Client: Which surface of the target does the binder cover?

Consultant: A mostly helical face of an Actinomycetes RNA polymerase sigma-70 factor (ECF subfamily), possibly just one domain, where nonpolar side chains lie beside charged ones. All structures and binding outcomes here come from computation rather than experiment.

Client: The target sequence is: MVELNRAVAVSMAQGPAAALRIVDELAAAGALSTSHLLPTVRGELLTRVGRTDEARTELERSVRLCGNERERVVLVSKLAVSDSPSRPWRPS

The starting minibinder, 91 residues long, is: SIDDELIDDLLQYVRDVREIVDKSGGKGDSKEGFVKAFDKFSDRVKKYAKTPSIEELISVTNVRVLVLIDDVSAEEAEEAIEAIIRDYLDS

A model of the two together, with the target as the first chain:
Amino acid sequence: MVELNRAVAVSMAQGPAAALRIVDELAAAGALSTSHLLPTVRGELLTRVGRTDEARTELERSVRLCGNERERVVLVSKLAVSDSPSRPWRPS
Amino acid sequence: SIDDELIDDLLQYVRDVREIVDKSGGKGDSKEGFVKAFDKFSDRVKKYAKTPSIEELISVTNVRVLVLIDDVSAEEAEEAIEAIIRDYLDS
Repeated sequence: MVELNRAVAVSMAQGPAAALRIVDELAAAGALSTSHLLPTVRGELLTRVGRTDEARTELERSVRLCGNERERVVLVSKLAVSDSPSRPWRPS
Repeated sequence: SIDDELIDDLLQYVRDVREIVDKSGGKGDSKEGFVKAFDKFSDRVKKYAKTPSIEELISVTNVRVLVLIDDVSAEEAEEAIEAIIRDYLDS
């Protein structure tokens, strides 16, 4: 958790690319593997650096792991933004 | 109540960060301002030593700020964060 909080602060202070390095190390170590918080942060950072396909993958994982309905609604709306308006995405 | 005071402190952090972003135009030039806002928030919430997982609560709030800061109005962000935090505290 301390490292995830540091990544968010680095994003605000130094930009999303620097923070993404921290988050990628956490993910590689298997940290927070059952928490939706890590893929939420990673997905947002990937969006901000323009890696939208990877961001969508992470946000979808966050939606699957999230246990809070209000938070899930926010994450789903982030998915709609990341899925380009010229190509409709419809879950079956 | 103590939970209400904790939530007020969490929401004040949301407001502090949004104000920094608004004044900087989203450039990130105010890194000292962000560090100060987070340190103030972290110190204030640690006073509430009644919460068994205070670091998790700090992280949830911080993540919500990151996700919402540019997407919705200040009022919508605060309402969403408060609702999420209250659900978290009840679990």

The first round makes binder mutations V67I and D71E, where Val67 packs against target Lys78 and Asp71 forms a salt bridge with it. Would they tighten or loosen the grip?

Consultant: Neither, by prediction. Both conservative replacements still reach Lys78, though Ile67 loses the backbone hydrogen bond to it. The starting design remains the current lead.

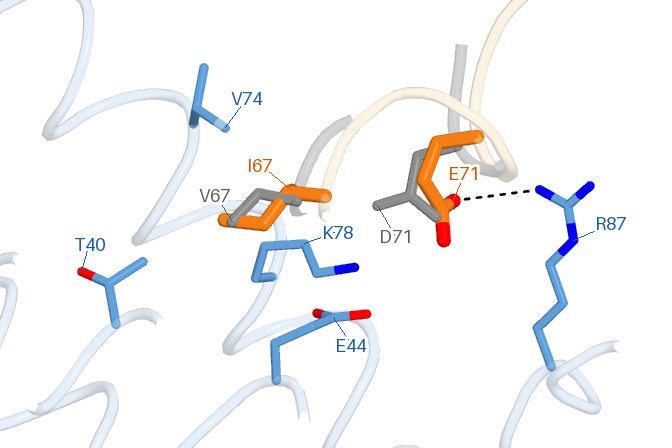
V67I and D71E near target Glu44, Val74 and Lys78, with old side chains gray, new ones orange and target residues blue. Dashes in these pictures mark polar contacts in a single prediction; the description keeps to bonds found in a majority of the models.

Client: Next come D71S, at that salt bridge, and A77L, where the binder has no steady target contact. Bad news for binding?

Consultant: No, good news: predicted binding rises, and this becomes the current lead. Ser71 only grazes target Lys78 and Leu77 makes no lasting contact, so the contacts don't explain the gain.

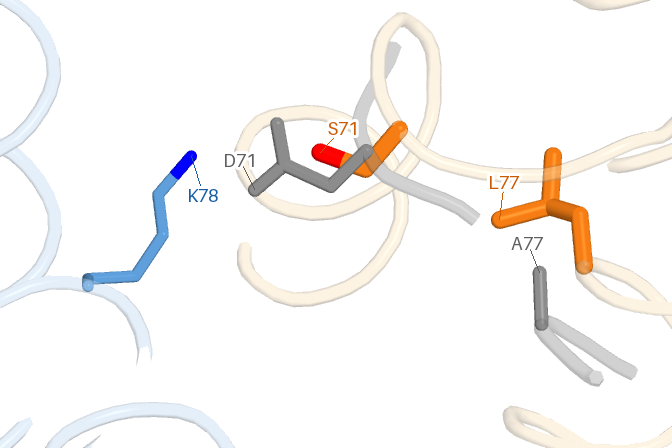
D71S and A77L, with target Lys78.

Client: Ile84 packs against target Arg70 and Glu71, and Asp87 pairs with Arg70. Are I84E and D87E likely to hurt?

Consultant: No, the predicted interaction stays about the same. Glu87 preserves the salt bridge, while Glu84 sits near the like-charged target Glu71 at little apparent cost. Neither is kept.

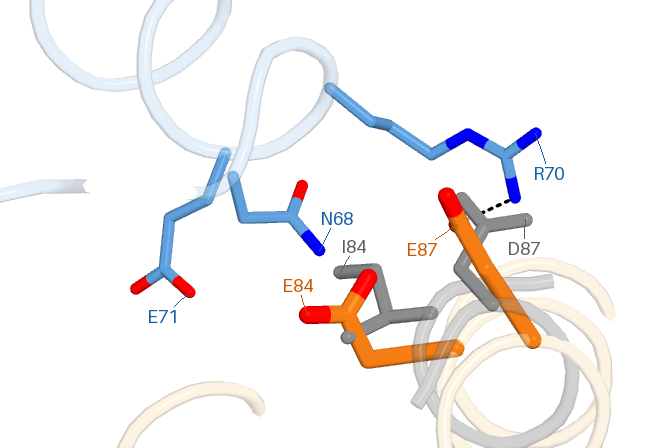
I84E and D87E near target Asn68, Arg70 and Glu71.

Client: Leu66 touches target Val8, Val41 and Glu44, and its backbone hydrogen-bonds to Arg48. Ala83 rests on target Arg70. Are L66P and A83G bad news?

Consultant: Yes, predicted binding falls sharply, and no reliable pose emerges. Proline probably disrupts the binder's third helix, though glycine can also destabilize helices. The current lead stands.

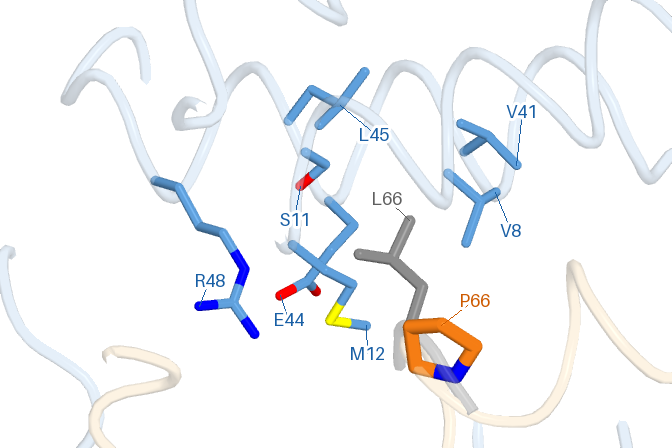
L66P among target Val8, Val41, Glu44 and Arg48.

Client: Does L66I at that same site strengthen binding, together with E56Q, where Glu56 touches target Met1?

Consultant: No, modelled binding gets weaker and the placement is uncertain, so both are dropped. Isoleucine branches close to the backbone and may fit poorly, but E56Q could contribute.

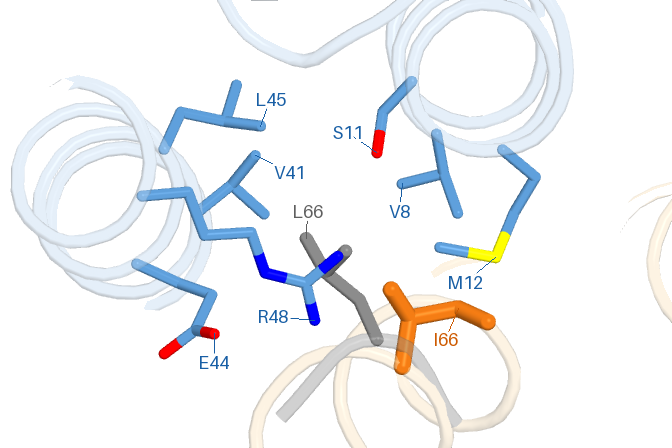
L66I among target Val8, Val41, Glu44 and Arg48.

Client: Ser71 and Tyr88 just brush target Lys78 and Asn68, respectively. Are S71W and Y88V a gain or a loss?

Consultant: Seemingly a wash in the prediction, so neither stays. Trp71 packs against target Lys78 and Val81, while Val88 has no steady partner. Covering more surface doesn't necessarily help.

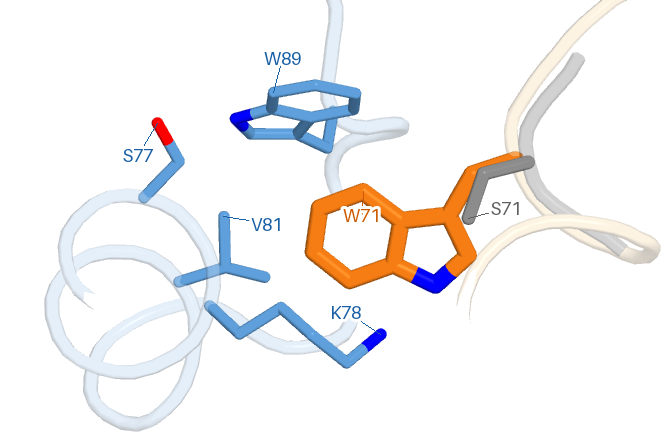
S71W near target Lys78 and Val81.

Client: Asp70 forms a salt bridge with target Arg48. Would D70W, plus Y88R at the tyrosine grazing target Asn68, tighten or loosen the grip?

Consultant: Neither, the model suggests. Trp70 lies against Arg48, and Arg88 pairs with target Glu71, but binder Arg64 and Asp87 lose their salt bridges. The changes may cancel, and the current lead holds.

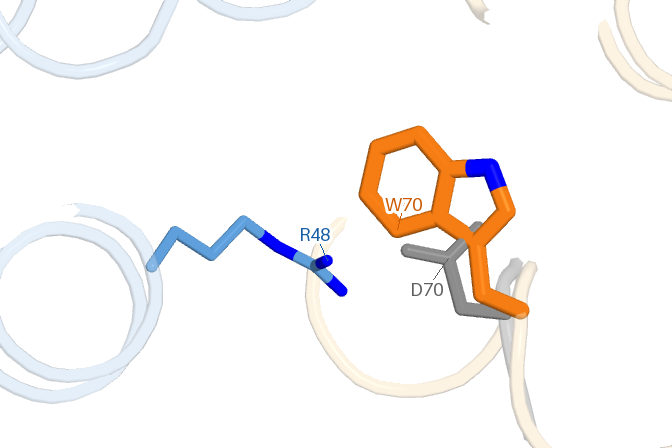
D70W beside target Arg48.

Client: Val63 nestles against target Leu37, Thr40 and Val41. Is V63I bad news when Y88G removes that lightly touching tyrosine?

Consultant: Yes, predicted binding suffers, with no dependable pose, and both are discarded. The site around binder Val63 may lack room for another carbon, or Gly88 may loosen its helix.

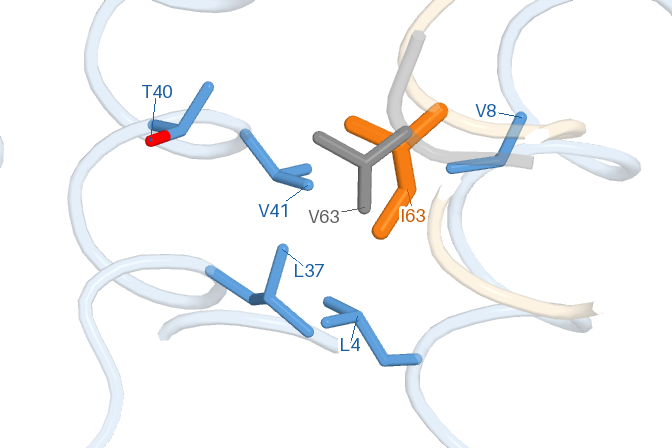
V63I among target Leu37, Thr40 and Val41.

Client: Phe34 packs on target Met12, and Ala83 on target Arg70. Will F34Y and A83G hurt?

Consultant: No, the modelled interaction hardly changes, and neither is adopted. Tyr34 keeps a ring on Met12, and Gly83's backbone hydrogen-bonds to Arg70. Glycine being tolerated here points toward proline as the earlier problem.

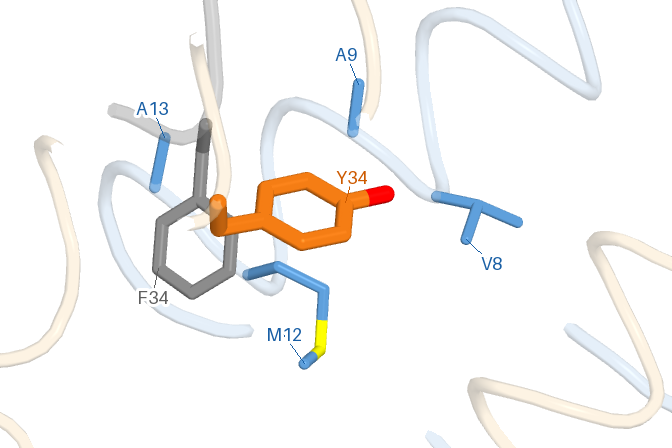
F34Y near target Met12 and Ala13.

Client: Val60 contacts target Leu37, and Asp87 pairs with target Arg70. Are V60N and D87L bad news?

Consultant: Yes, the prediction worsens and the pose becomes uncertain. One puts a polar group against leucine and the other removes arginine's charge partner, so either could be responsible. Neither goes forward.

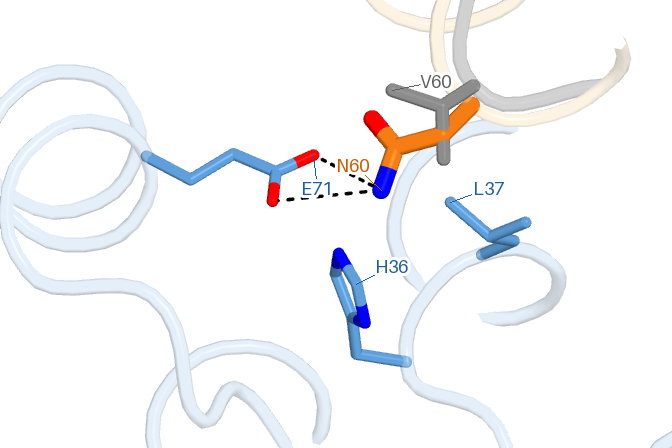
V60N near target His36, Leu37 and Glu71.

Client: Asn62 hydrogen-bonds to target Asn5 and touches Val8, while Tyr88 still skims target Asn68. Do N62L and Y88R strengthen binding?

Consultant: Yes, predicted binding strengthens greatly, making this the current lead. Leu62 packs against Asn5 and Val8, and Arg88 forms a salt bridge with target Glu71. Binder Arg64 also gains a hydrogen bond to target His36. Y88R brought no gain alongside D70W, which hints that leucine's nonpolar packing matters, but neither mutation is isolated.

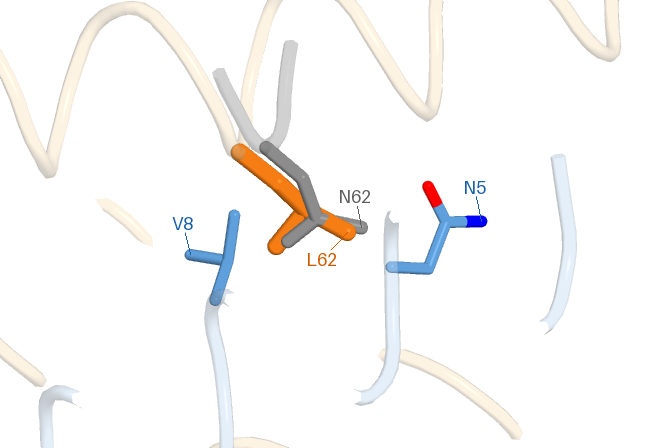
N62L beside target Asn5 and Val8.

Client: Asp43 has no steady target contact, and Val67 now touches target Glu44 and Lys78. Are D43E and V67I a gain or a loss?

Consultant: A wash, as computed. Glu43 still finds no partner, and Ile67 shifts its packing to target Thr40, Glu44 and Val74, apparently an even trade. Both are left behind.

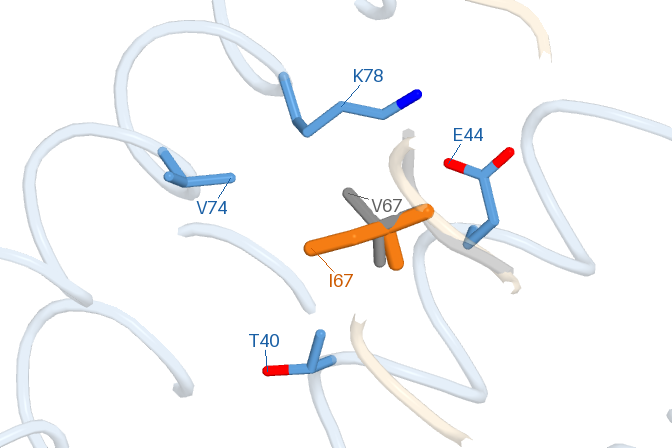
V67I among target Thr40, Glu44, Val74 and Lys78.

Client: Lys31 rests on target Ala13, and Leu66 now contacts target Val8, Met12, Val41, Glu44, Leu45 and Arg48. Would K31R and L66F tighten or loosen the grip?

Consultant: Loosen it, by prediction, so the current lead stays. Arg31 keeps Ala13, while Phe66 gains target Ser11 but loses Met12 and Val41. Binder Leu62 also slips off target Val8, so the ring may be rearranging the packing nearby.

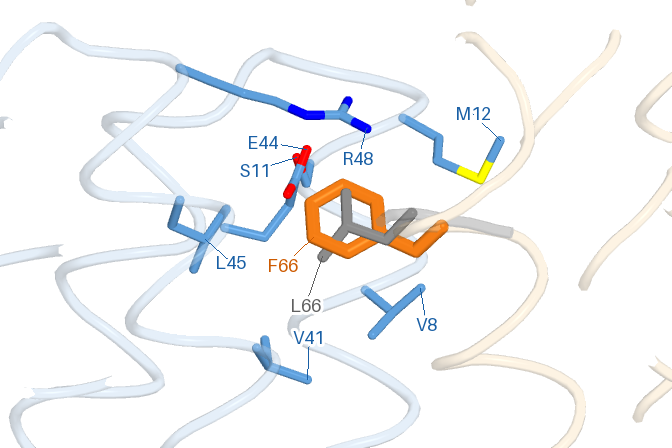
L66F among target Val8, Ser11, Met12, Val41 and Arg48.

Client: Is K31R bad news with V67I instead, changing the residues on target Ala13 and on target Glu44 and Lys78?

Consultant: No, the prediction is neutral, and neither is retained. Arg31 holds Ala13, and Ile67 again reaches target Thr40 and Val74. That suggests phenylalanine caused the previous drop, in that setting.

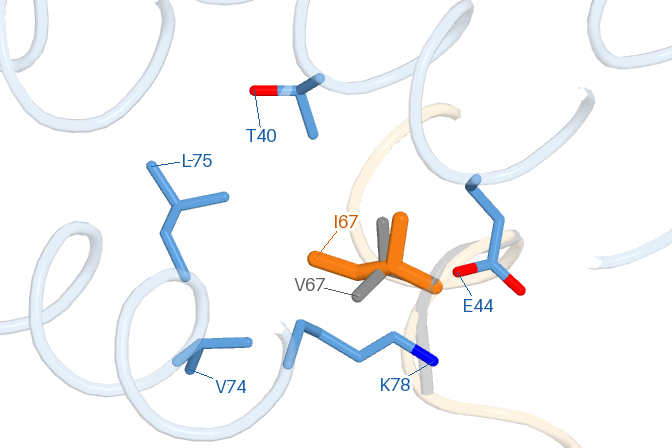
V67I near target Thr40, Glu44, Val74 and Lys78.

Client: Leu62 covers target Asn5 and Val8, and Val67 touches target Glu44 and Lys78. Are L62A and V67T likely to hurt?

Consultant: Yes, predicted binding drops steeply, and both are set aside. The new residues keep the same partners, but alanine is smaller and threonine more polar, so nonpolar packing probably thins.

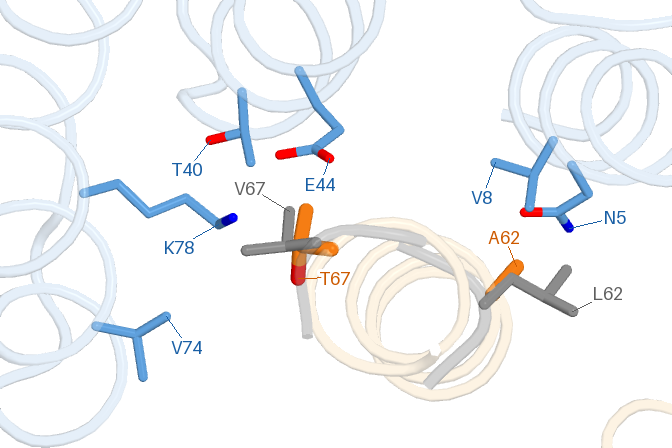
V67T and L62A near target Asn5, Val8, Glu44 and Lys78.

Client: Val63 sits against target Leu37, Thr40 and Val41, and Asp70 now hardly reaches target Arg48. Are V63K and D70W bad news?

Consultant: Yes, very bad in the model, with no trustworthy pose, so the current lead remains. D70W was tolerated earlier, which makes a charged lysine in that largely nonpolar site the likelier cause.

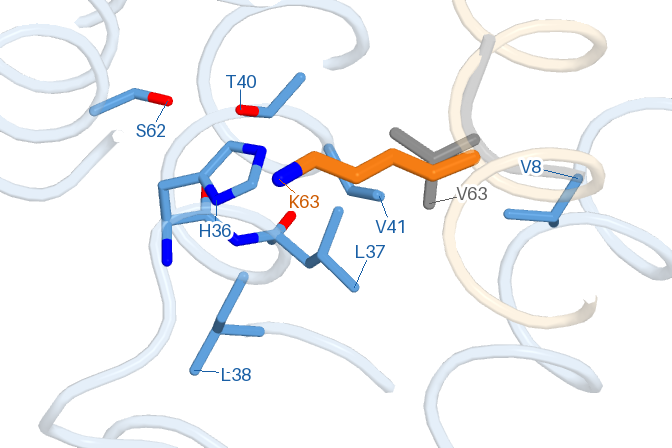
V63K laid onto the earlier design's pose, near target Leu37, Thr40 and Val41.

Client: Leu62 packs on target Asn5 and Val8, and Arg88 pairs with target Glu71. Do L62Q and R88E strengthen binding?

Consultant: No, predicted binding gets much weaker, and neither is kept. Gln62 hydrogen-bonds to Asn5 but leaves Val8, Glu88 faces the like-charged Glu71, and the binder shifts. Lost packing and repulsion may both contribute.

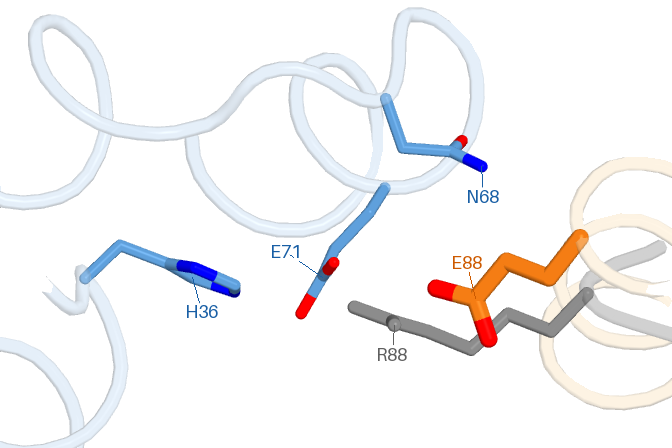
R88E near target His36, Asn68 and Glu71.

Client: Arg64 hydrogen-bonds to target His36 and forms a salt bridge with Glu71. Leu66 occupies the site between target Val8 and Arg48. Are R64Q and L66F a gain or a loss?

Consultant: A predicted gain, and this becomes the current lead. Gln64 only brushes target Glu71 and Val74. Phe66 adds target Ser11 and this time keeps Met12, while binder Val60 gains packing on target Glu71. Since L66F fared worse with K31R, the shorter Gln64 may let the ring settle differently, or may help by itself.

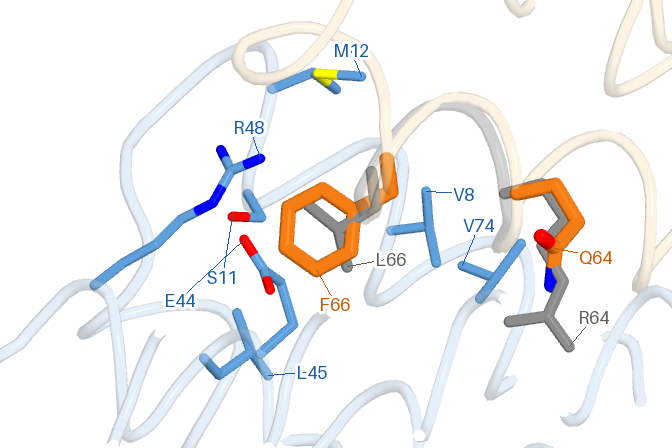
L66F and R64Q near target Val8, Ser11, Met12, Arg48 and Val74.

Client: Val17 grazes target Met12, and Ser59 touches target Met1 and hydrogen-bonds to Asn5. Would V17D and S59A tighten or loosen the grip?

Consultant: Loosen it, in the prediction, so both are dropped. Ala59 keeps Met1 but has no hydroxyl for Asn5, and Asp17 brings a charge near the nonpolar Met12. Either could explain the loss.

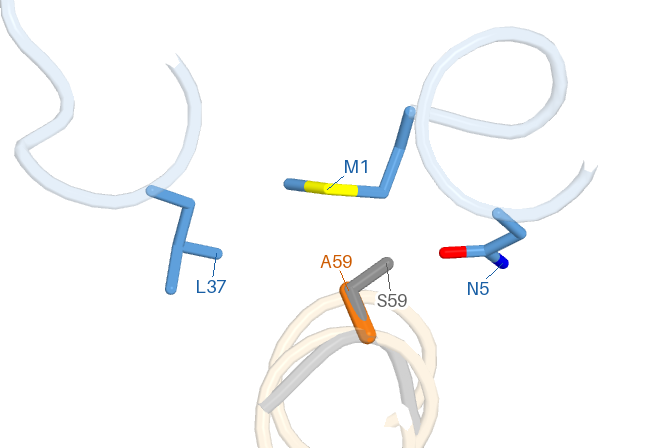
S59A near target Met1, Asn5 and Leu37.

Client: Which design is best overall?

Consultant: The one carrying N62L, R64Q, L66F, D71S, A77L and Y88R. Its predicted binding is far better than the start's, and its interface is modelled with confidence.

Its sequence is: SIDDELIDDLLQYVRDVREIVDKSGGKGDSKEGFVKAFDKFSDRVKKYAKTPSIEELISVTLVQVFVLIDSVSAEELEEAIEAIIRDRLDS

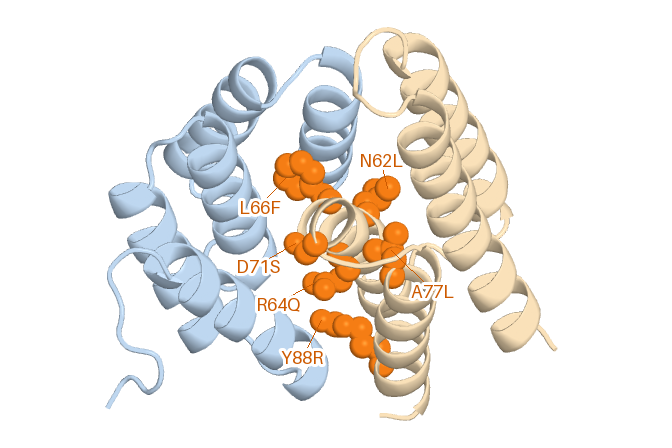
The final complex, with the target pale blue, the binder pale orange and side chains that differ from the start as orange spheres.

Client: So what does this target want from a binder?

Consultant: The predictions favor a largely nonpolar face on the binder's third helix, though paired mutations leave individual credit uncertain. That means leucine at 62 against target Asn5, valine at 60 and 63 against target Leu37, and valine or isoleucine at 67 near target Glu44 and Lys78. Position 66, between target Val8 and Arg48, suits leucine, or phenylalanine when accompanied by Gln64.

Around that core, they favor an aromatic ring at 34 on target Met12, Ser59 bonding to target Asn5, an acid at 87 near target Arg70, and Arg88 facing target Glu71. Salt bridges from binder positions 64 and 71 appear dispensable.

They argue against proline or isoleucine at 66, larger or charged residues at 63, alanine or polar residues at 62, and an acid at 88.